Biochemist: The target is the SUKH-3 immunity protein from Bacillales, with this sequence: MIMEDKVLKLLQKAGWLEGRVVDVIQYTEFLDDDGYFVFGSAINFLKEYGGLIIEFENPKRLGSYLKLIIDPIEASSSIFRELSKRYERYCNEPFVIVGEIPLMDMTWYISLSGLFYGGNDDYLICLGDDFYQALNNIITGAVLDVNTVEDE

The starting minibinder is: MSEEKFNEIENILEKLESSKGKTNKFKKYAEKALRQVEKRREYGFLTISSFRLLKYFVKKMKGEKGVSEEHIKLLDELYKILEEEEAKQ

Predicted structure:
């Protein structure tokens, strides 16, 4: 009932169901090896959403589709750790990479406090206070706070 | 970017990724680079961020301990291709 909107429909189309739990050992081992502090909320997020590919129409270009891919291993091919550490320093808390939207050049992160961020090179985007809000904001084309995290 | 250029870049990265006796970091950078190129091949182009990222991975691989002359030549060739293709965009 709580998720009877566009977000719920997209999640269900991608294969999400209430109570979904997937094995995350490959994710957590990879993330630890790649230099992330893998905190509990990141683990819980990946258990519920790991492996989903959420396809949605680009709200800023009708007829074009975007994919949010919840796969920290795949997403790590689109970032170097020194840059994601700059995001952590800007926010002064640990992040874990959890996914990406490749066509937006946007990597997705959950912070220790449970907030969601998008990284695009030197730009850090406040996506939302939780995954539902972050996904809703992206799907609807909401205006989001963008921060320059240049480390010069 | 042409199919030929994607093939050239991927061929070099595959040689680097499959090499034996290299550091785990070297192998990881090669794998990340190859995955990025494969991902972008689906769209037919590399982005500005892709070029920056791939050049970063090349530099990290060249800086790994015990890198062979053969691999340095491949990495230099790859870096040159990346710069030439970036300049066309």
């Amino acid at each position: 009932m709580i998720m009877e909107d566009k977000v719920l429909k997209l999640l269900q189309k991608a294969g999400w169901l209430e109570g979904r739990v997937v094995d995350v050992i490959q994710y957590t081992e990879f993330l630890d090896d790649d230099g992330y502090f893998v905190f509990g909320s990141a683990i819980n997020f990946l258990k519920e959403y790991g492996g989903l590919i959420i396809e949605f129409e680009n709200p800023k270009r009708l007829g074009s589709y975007l994919k949010l891919i919840i796969d920290p291993i795949e997403a790590s091919s689109s970032i170097f750790r020194e840059l994601s550490k700059r995001y952590e320093r800007y926010c002064n808390e640990p992040f874990v990479i959890v996914g990406e939207i490749p066509l937006m050049d946007m990597t997705w992160y959950i912070s220790l406090s449970g907030l969601f961020y998008g990284g695009n090179d030197d730009y850090l985007i406040c996506l939302g206070d939780d995954f539902y809000q972050a996904l809703n904001n992206i799907i609807t084309g909401a205006v989001l706070d963008v921060n320059t995290v240049e480390d010069e | 970017m042409s199919e030929e250029k994607f093939n050239e870049i991927e061929n070099i990265l595959e040689k680097l990724e499959s090499s034996k006796g290299k550091t785990n970091k070297f192998k990881k950078y090669a794998e990340k680079a190859l995955r990025q190129v494969e991902k972008r091949r689906e769209y037919g182009f590399l982005t500005i961020s892709s070029f920056r990222l791939l050049k970063y991975f090349v530099k990290k691989m060249k800086g790994e301990k015990g890198v062979s002359e053969e691999h340095i030549k491949l990495l230099d060739e790859l870096y040159k291709i990346l710069e030439e293709e970036e300049a066309k965009q």

Structural biologist: All structures and outcomes here are computed predictions rather than measurements, so real binding may differ.

Biochemist: What happens when the binder takes Q36E, K39Y and L53Y together?

Structural biologist: That variant is predicted to bind far worse than the start. Originally, Q36 in binder helix 2 hydrogen-bonds to target S78, nearby K39 forms salt bridges with target E74 and E100, and L53 in helix 3 rests against target S78, I79 and F80. The variant cannot be placed reliably, and no single substitution can be blamed.

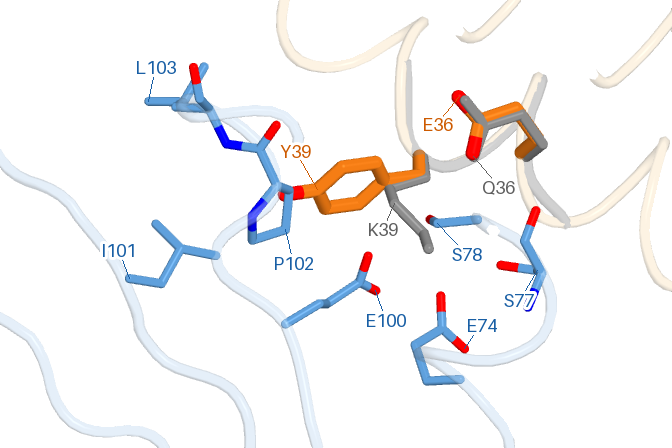
K39Y and Q36E overlaid on the earlier design's pose near target E74, S78 and E100, with old side chains gray, new ones orange and target residues blue. Dashes in these pictures mark polar contacts in a single prediction; the text counts only contacts that most of the models share.

Biochemist: Back on the starting design, what about L53T?

Structural biologist: It is predicted to bind far better and becomes the best design so far. Threonine still meets target S78, I79 and F80, while binder Q36 gains contact with target S77, and binder R52 with target F80. The smaller side chain may let both helices settle more snugly.

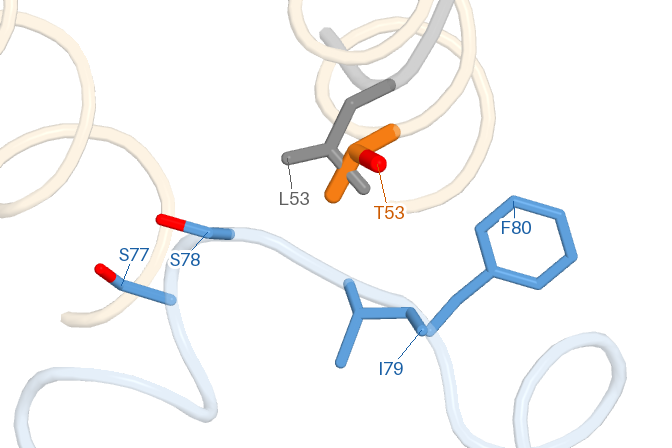
L53T beside target S78, I79 and F80.

Biochemist: With T53 carried forward, how does Y43E fare?

Structural biologist: Predicted binding is worse. The helix 2 tyrosine lies against target P102 and L103, whereas glutamate reaches only L103, and binder T53 loses touch with target F80. This nonpolar patch probably suits a ring better than a charge.

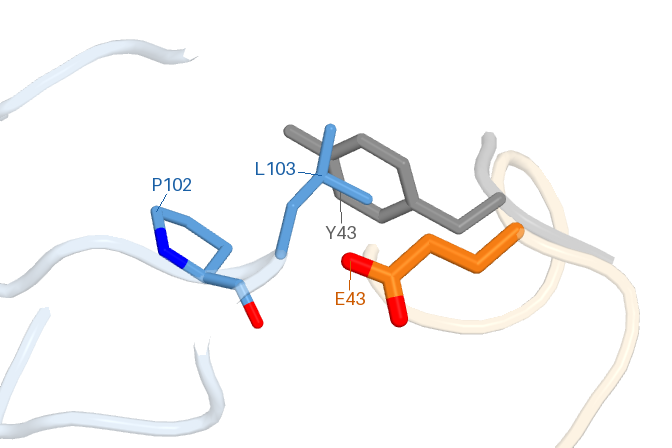
Y43E beside target P102 and L103.

Biochemist: And K39Y alone?

Structural biologist: This variant is predicted to bind far worse. Besides its salt bridges, the lysine hydrogen-bonds to target S77, S78 and the backbone of E74. No dependable arrangement emerges with tyrosine, whose bulky, neutral ring presumably cannot replace a flexible, charged chain in that polar site.

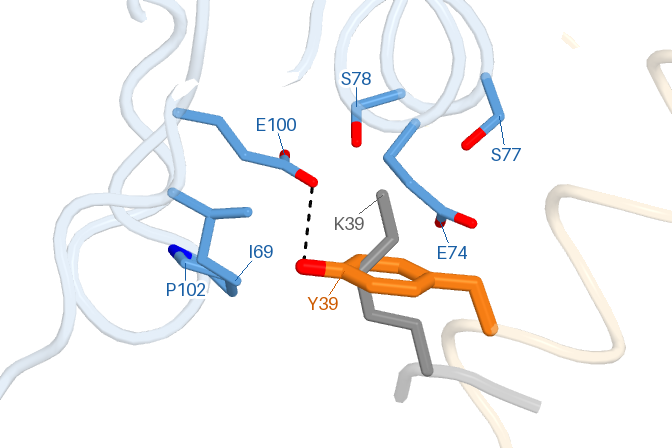
K39Y among target E74, S77, S78 and E100.

Biochemist: What does Q36S do?

Structural biologist: The prediction is for worse binding. Like glutamine, serine touches target S77 and hydrogen-bonds to its backbone, so the local contacts don't explain it. Binder R40 does trade its hydrogen bond to the target's P102 backbone for one to S78, which might contribute.

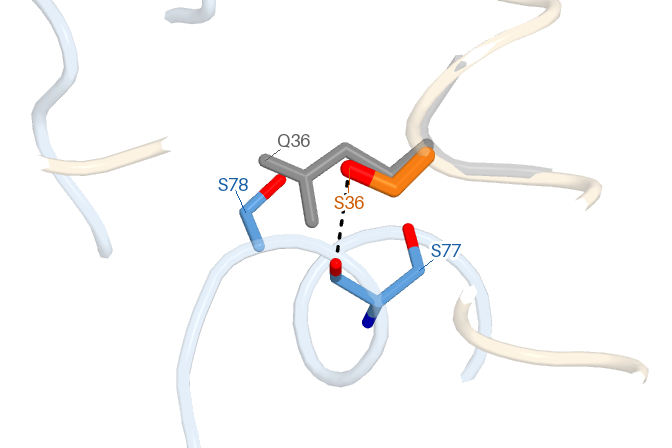
Q36S next to target S77 and S78.

Biochemist: How about R40N, a turn further along helix 2?

Structural biologist: It is predicted to bind far worse. Arginine both pairs with target D105 and hydrogen-bonds to the target's P102 backbone. With asparagine, the binder's placement becomes uncertain, likely because a short, neutral amide cannot do both jobs.

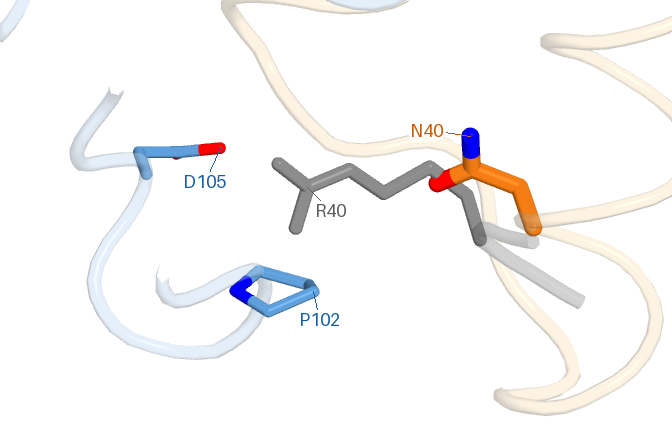
R40N near target P102 and D105.

Biochemist: What is the outcome for Q36H?

Structural biologist: Predicted binding is about the same, so glutamine stays. Histidine preserves the packing and backbone hydrogen bond at target S77 and also leans on target S78. There seems to be room for a polar ring, but no clear benefit.

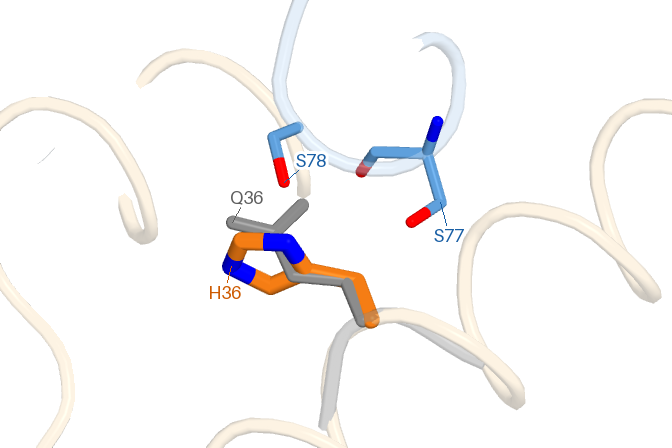
Q36H next to target S77 and S78.

Biochemist: And reversing a charge with K39E?

Structural biologist: That is predicted to bind worse. The salt bridges give way to an acid close to target E74 and E100, where repulsion is likely, and binder T53 loses contact with target S78. Glutamate still hydrogen-bonds to S78 and touches target P102, perhaps explaining why it costs less than tyrosine.

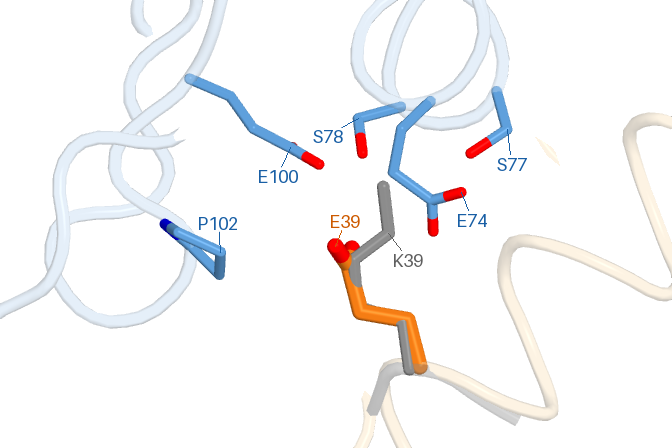
K39E among target E74, S78, E100 and P102.

Biochemist: What about combining S19F, Y43E and Y79Q?

Structural biologist: Together they are predicted to bind worse than the best design so far. Binder positions 19, in a loop, and 79, in helix 4, make no lasting target contact before or after. As with Y43E alone, position 43 loses target P102 and binder T53 loses target F80, so that substitution is the likely cause.

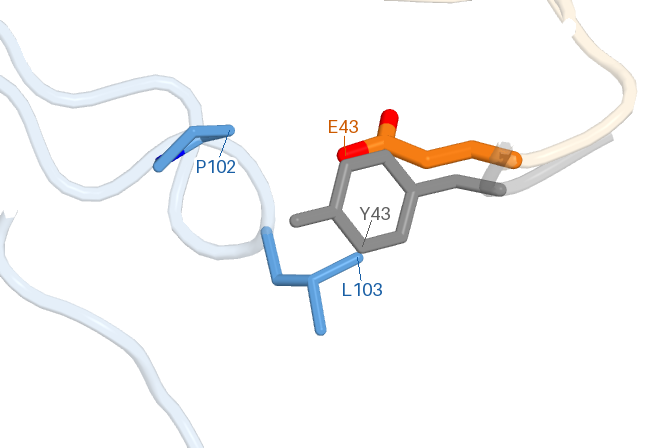
Y43E in the combined variant, with target P102 and L103.

Biochemist: How does K39R compare?

Structural biologist: Worse binding is predicted. Arginine keeps the salt bridges to target E74 and E100 and the hydrogen bonds, and binder S49 even gains one to target D105. Packing against E100 disappears, though. The contacts explain little, but lysine's shape may matter along with its charge.

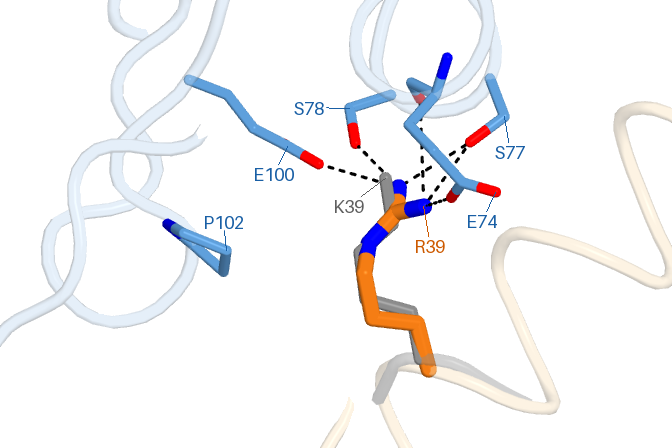
R39 from the K39R substitution among target E74, S77, S78 and E100.

Biochemist: What comes of N24H?

Structural biologist: This variant is predicted to bind better and is now the best design so far. The asparagine, early in helix 2, has no stable partner on the target. Histidine rests against target D33 and hydrogen-bonds to it, plausibly extending the interface at its edge.

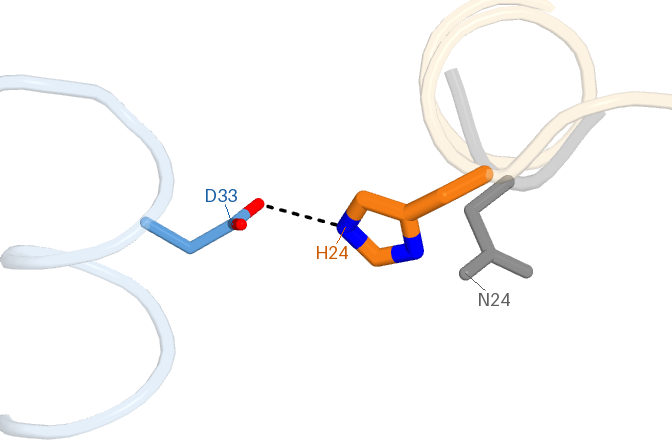
N24H beside target D33.

Biochemist: With H24 and T53 in place, what does R52A do?

Structural biologist: It makes predicted binding worse. The helix 3 arginine lies against target F80 and forms salt bridges with target D121 and D122, while alanine only grazes F80. Binder Q36 also loses its hydrogen bond to target S77. Arginine's attractions apparently outweigh its closeness to the target's positive R86.

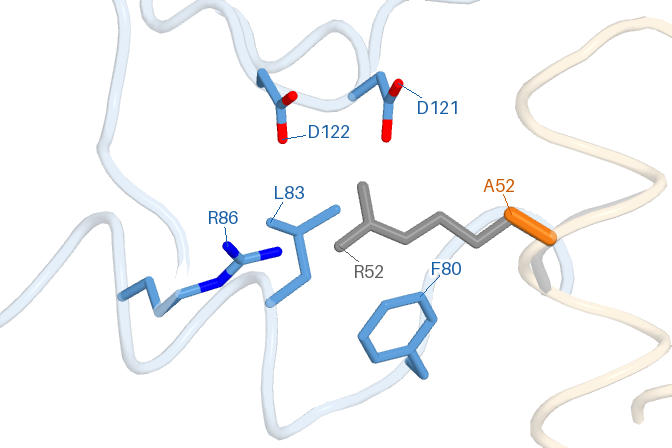
R52A with target F80, R86, D121 and D122.

Biochemist: And R40M?

Structural biologist: The variant is predicted to bind far worse. Methionine gives up target D105 and P102 and finds no steady replacement. Along helix 2, binder R35 and Q36 lose interactions with target S77, and binder K39 stops packing against target E100. Taken with asparagine, this suggests the position needs both reach and a charged, hydrogen-bonding tip.

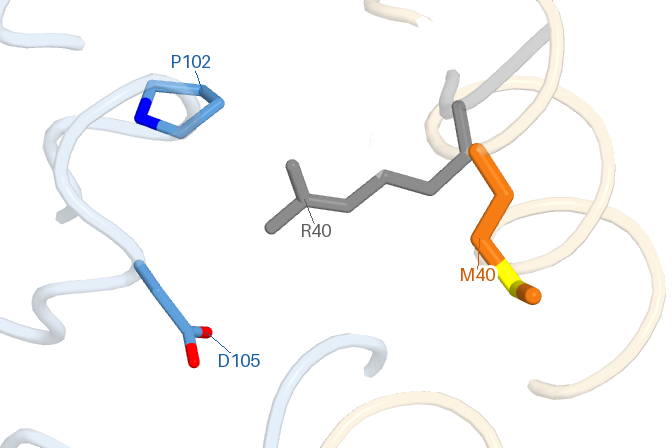
R40M near target P102 and D105.

Biochemist: How does S49V turn out?

Structural biologist: It is expected to bind worse. This helix 3 serine just brushes target S78 and D105, whereas valine presses against target D105 and D121. Binder K28 gains a hydrogen bond to the target's D33 backbone, but binder R52 comes away from target F80. Crowding acidic groups with a nonpolar side chain may be the cost.

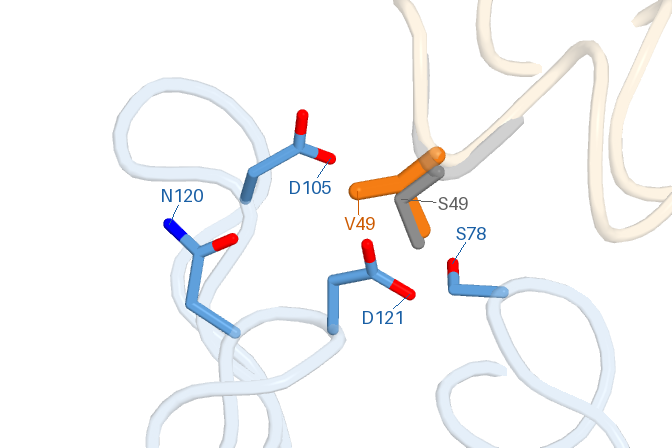
S49V with target S78, D105 and D121.

Biochemist: What about E3Q, Q36E and E38K together?

Structural biologist: The combination is predicted to bind better, and all three are kept. Where glutamine bonds to the target's S77 backbone, E36 hydrogen-bonds to and nestles against both S77 and S78. Binder R40 adds packing with target P102, and binder S49 a hydrogen bond to target D105.

Binder positions 3, in helix 1, and 38, in helix 2, make no persistent target contact either way, though their more positive charge could suit this acidic surface. No variant isolates these substitutions, so none takes the credit. Q36E also appears in the first variant, where K39Y could account for the drop by itself.

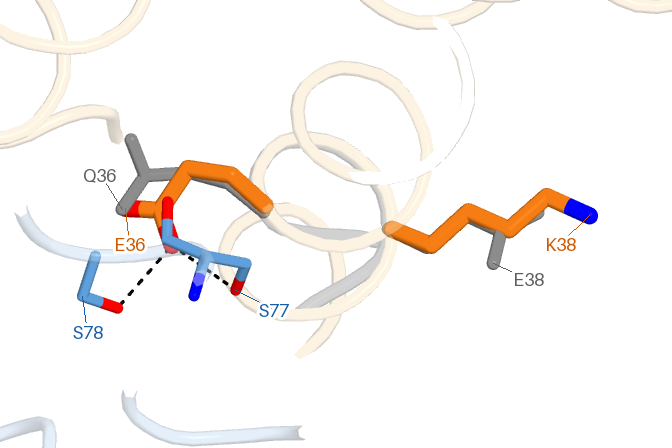
Q36E and E38K, shown with target S77 and S78.

Biochemist: From that design, what follows from K32Y, R35Y and F45I?

Structural biologist: Far worse binding is predicted. In helix 2, K32 pairs with target D34, and R35 pairs with target E74 while lying along I73 and S77. The binder's loop residue F45 only skims target L103. The variant has no trustworthy bound position. Removing the salt bridges is a plausible cause, but the three effects can't be separated.

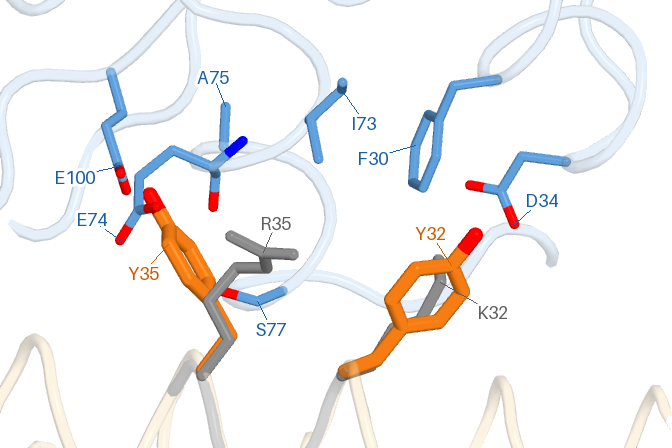
K32Y and R35Y overlaid on the earlier design's pose near target D34, I73, E74 and S77.

Biochemist: And R52Q?

Structural biologist: Glutamine there is predicted to bind worse. It stays against target F80 and hydrogen-bonds to target D121, but the salt bridges to D121 and D122 are gone. As with alanine, the missing charge seems to matter.

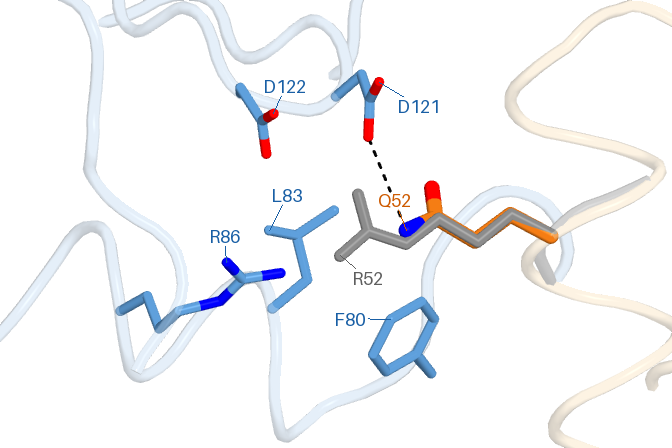
R52Q with target F80, R86, D121 and D122.

Biochemist: Which design is best overall?

Structural biologist: The one carrying E3Q, N24H, Q36E, E38K and L53T. It is predicted to bind far better than the start, with a confidently modelled interface. Its sequence is: MSQEKFNEIENILEKLESSKGKTHKFKKYAEKALREVKKRREYGFLTISSFRTLKYFVKKMKGEKGVSEEHIKLLDELYKILEEEEAKQ

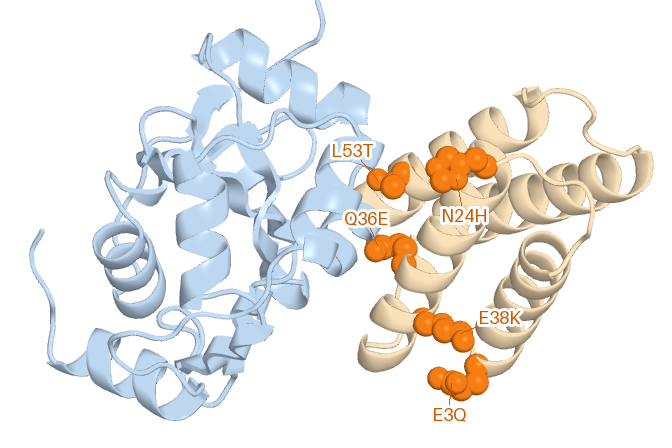
The whole final complex, with the target pale blue, the binder pale orange and side chains that differ from the start as orange spheres.

Biochemist: So what does this target want from a binder?

Structural biologist: The predictions favor positive side chains facing its acids: lysine at binder position 39 for target E74 and E100, arginine at 40 for target D105 and the P102 backbone, and arginine at 52 for target D121 and D122. Binder K28, K32 and R35 add salt bridges, though their individual worth is untested.

Around these, they favor tyrosine at 43 over target P102 and L103, threonine rather than leucine at 53, histidine at 24 by target D33, and serine over valine at 49. At 36, glutamine or histidine suits the target's serines, as does glutamate alongside E3Q and E38K. They argue against an acid at 39 or 43, serine at 36, arginine at 39 and a neutral residue at 52, and most strongly against tyrosine at 39 or giving up the arginine at 40.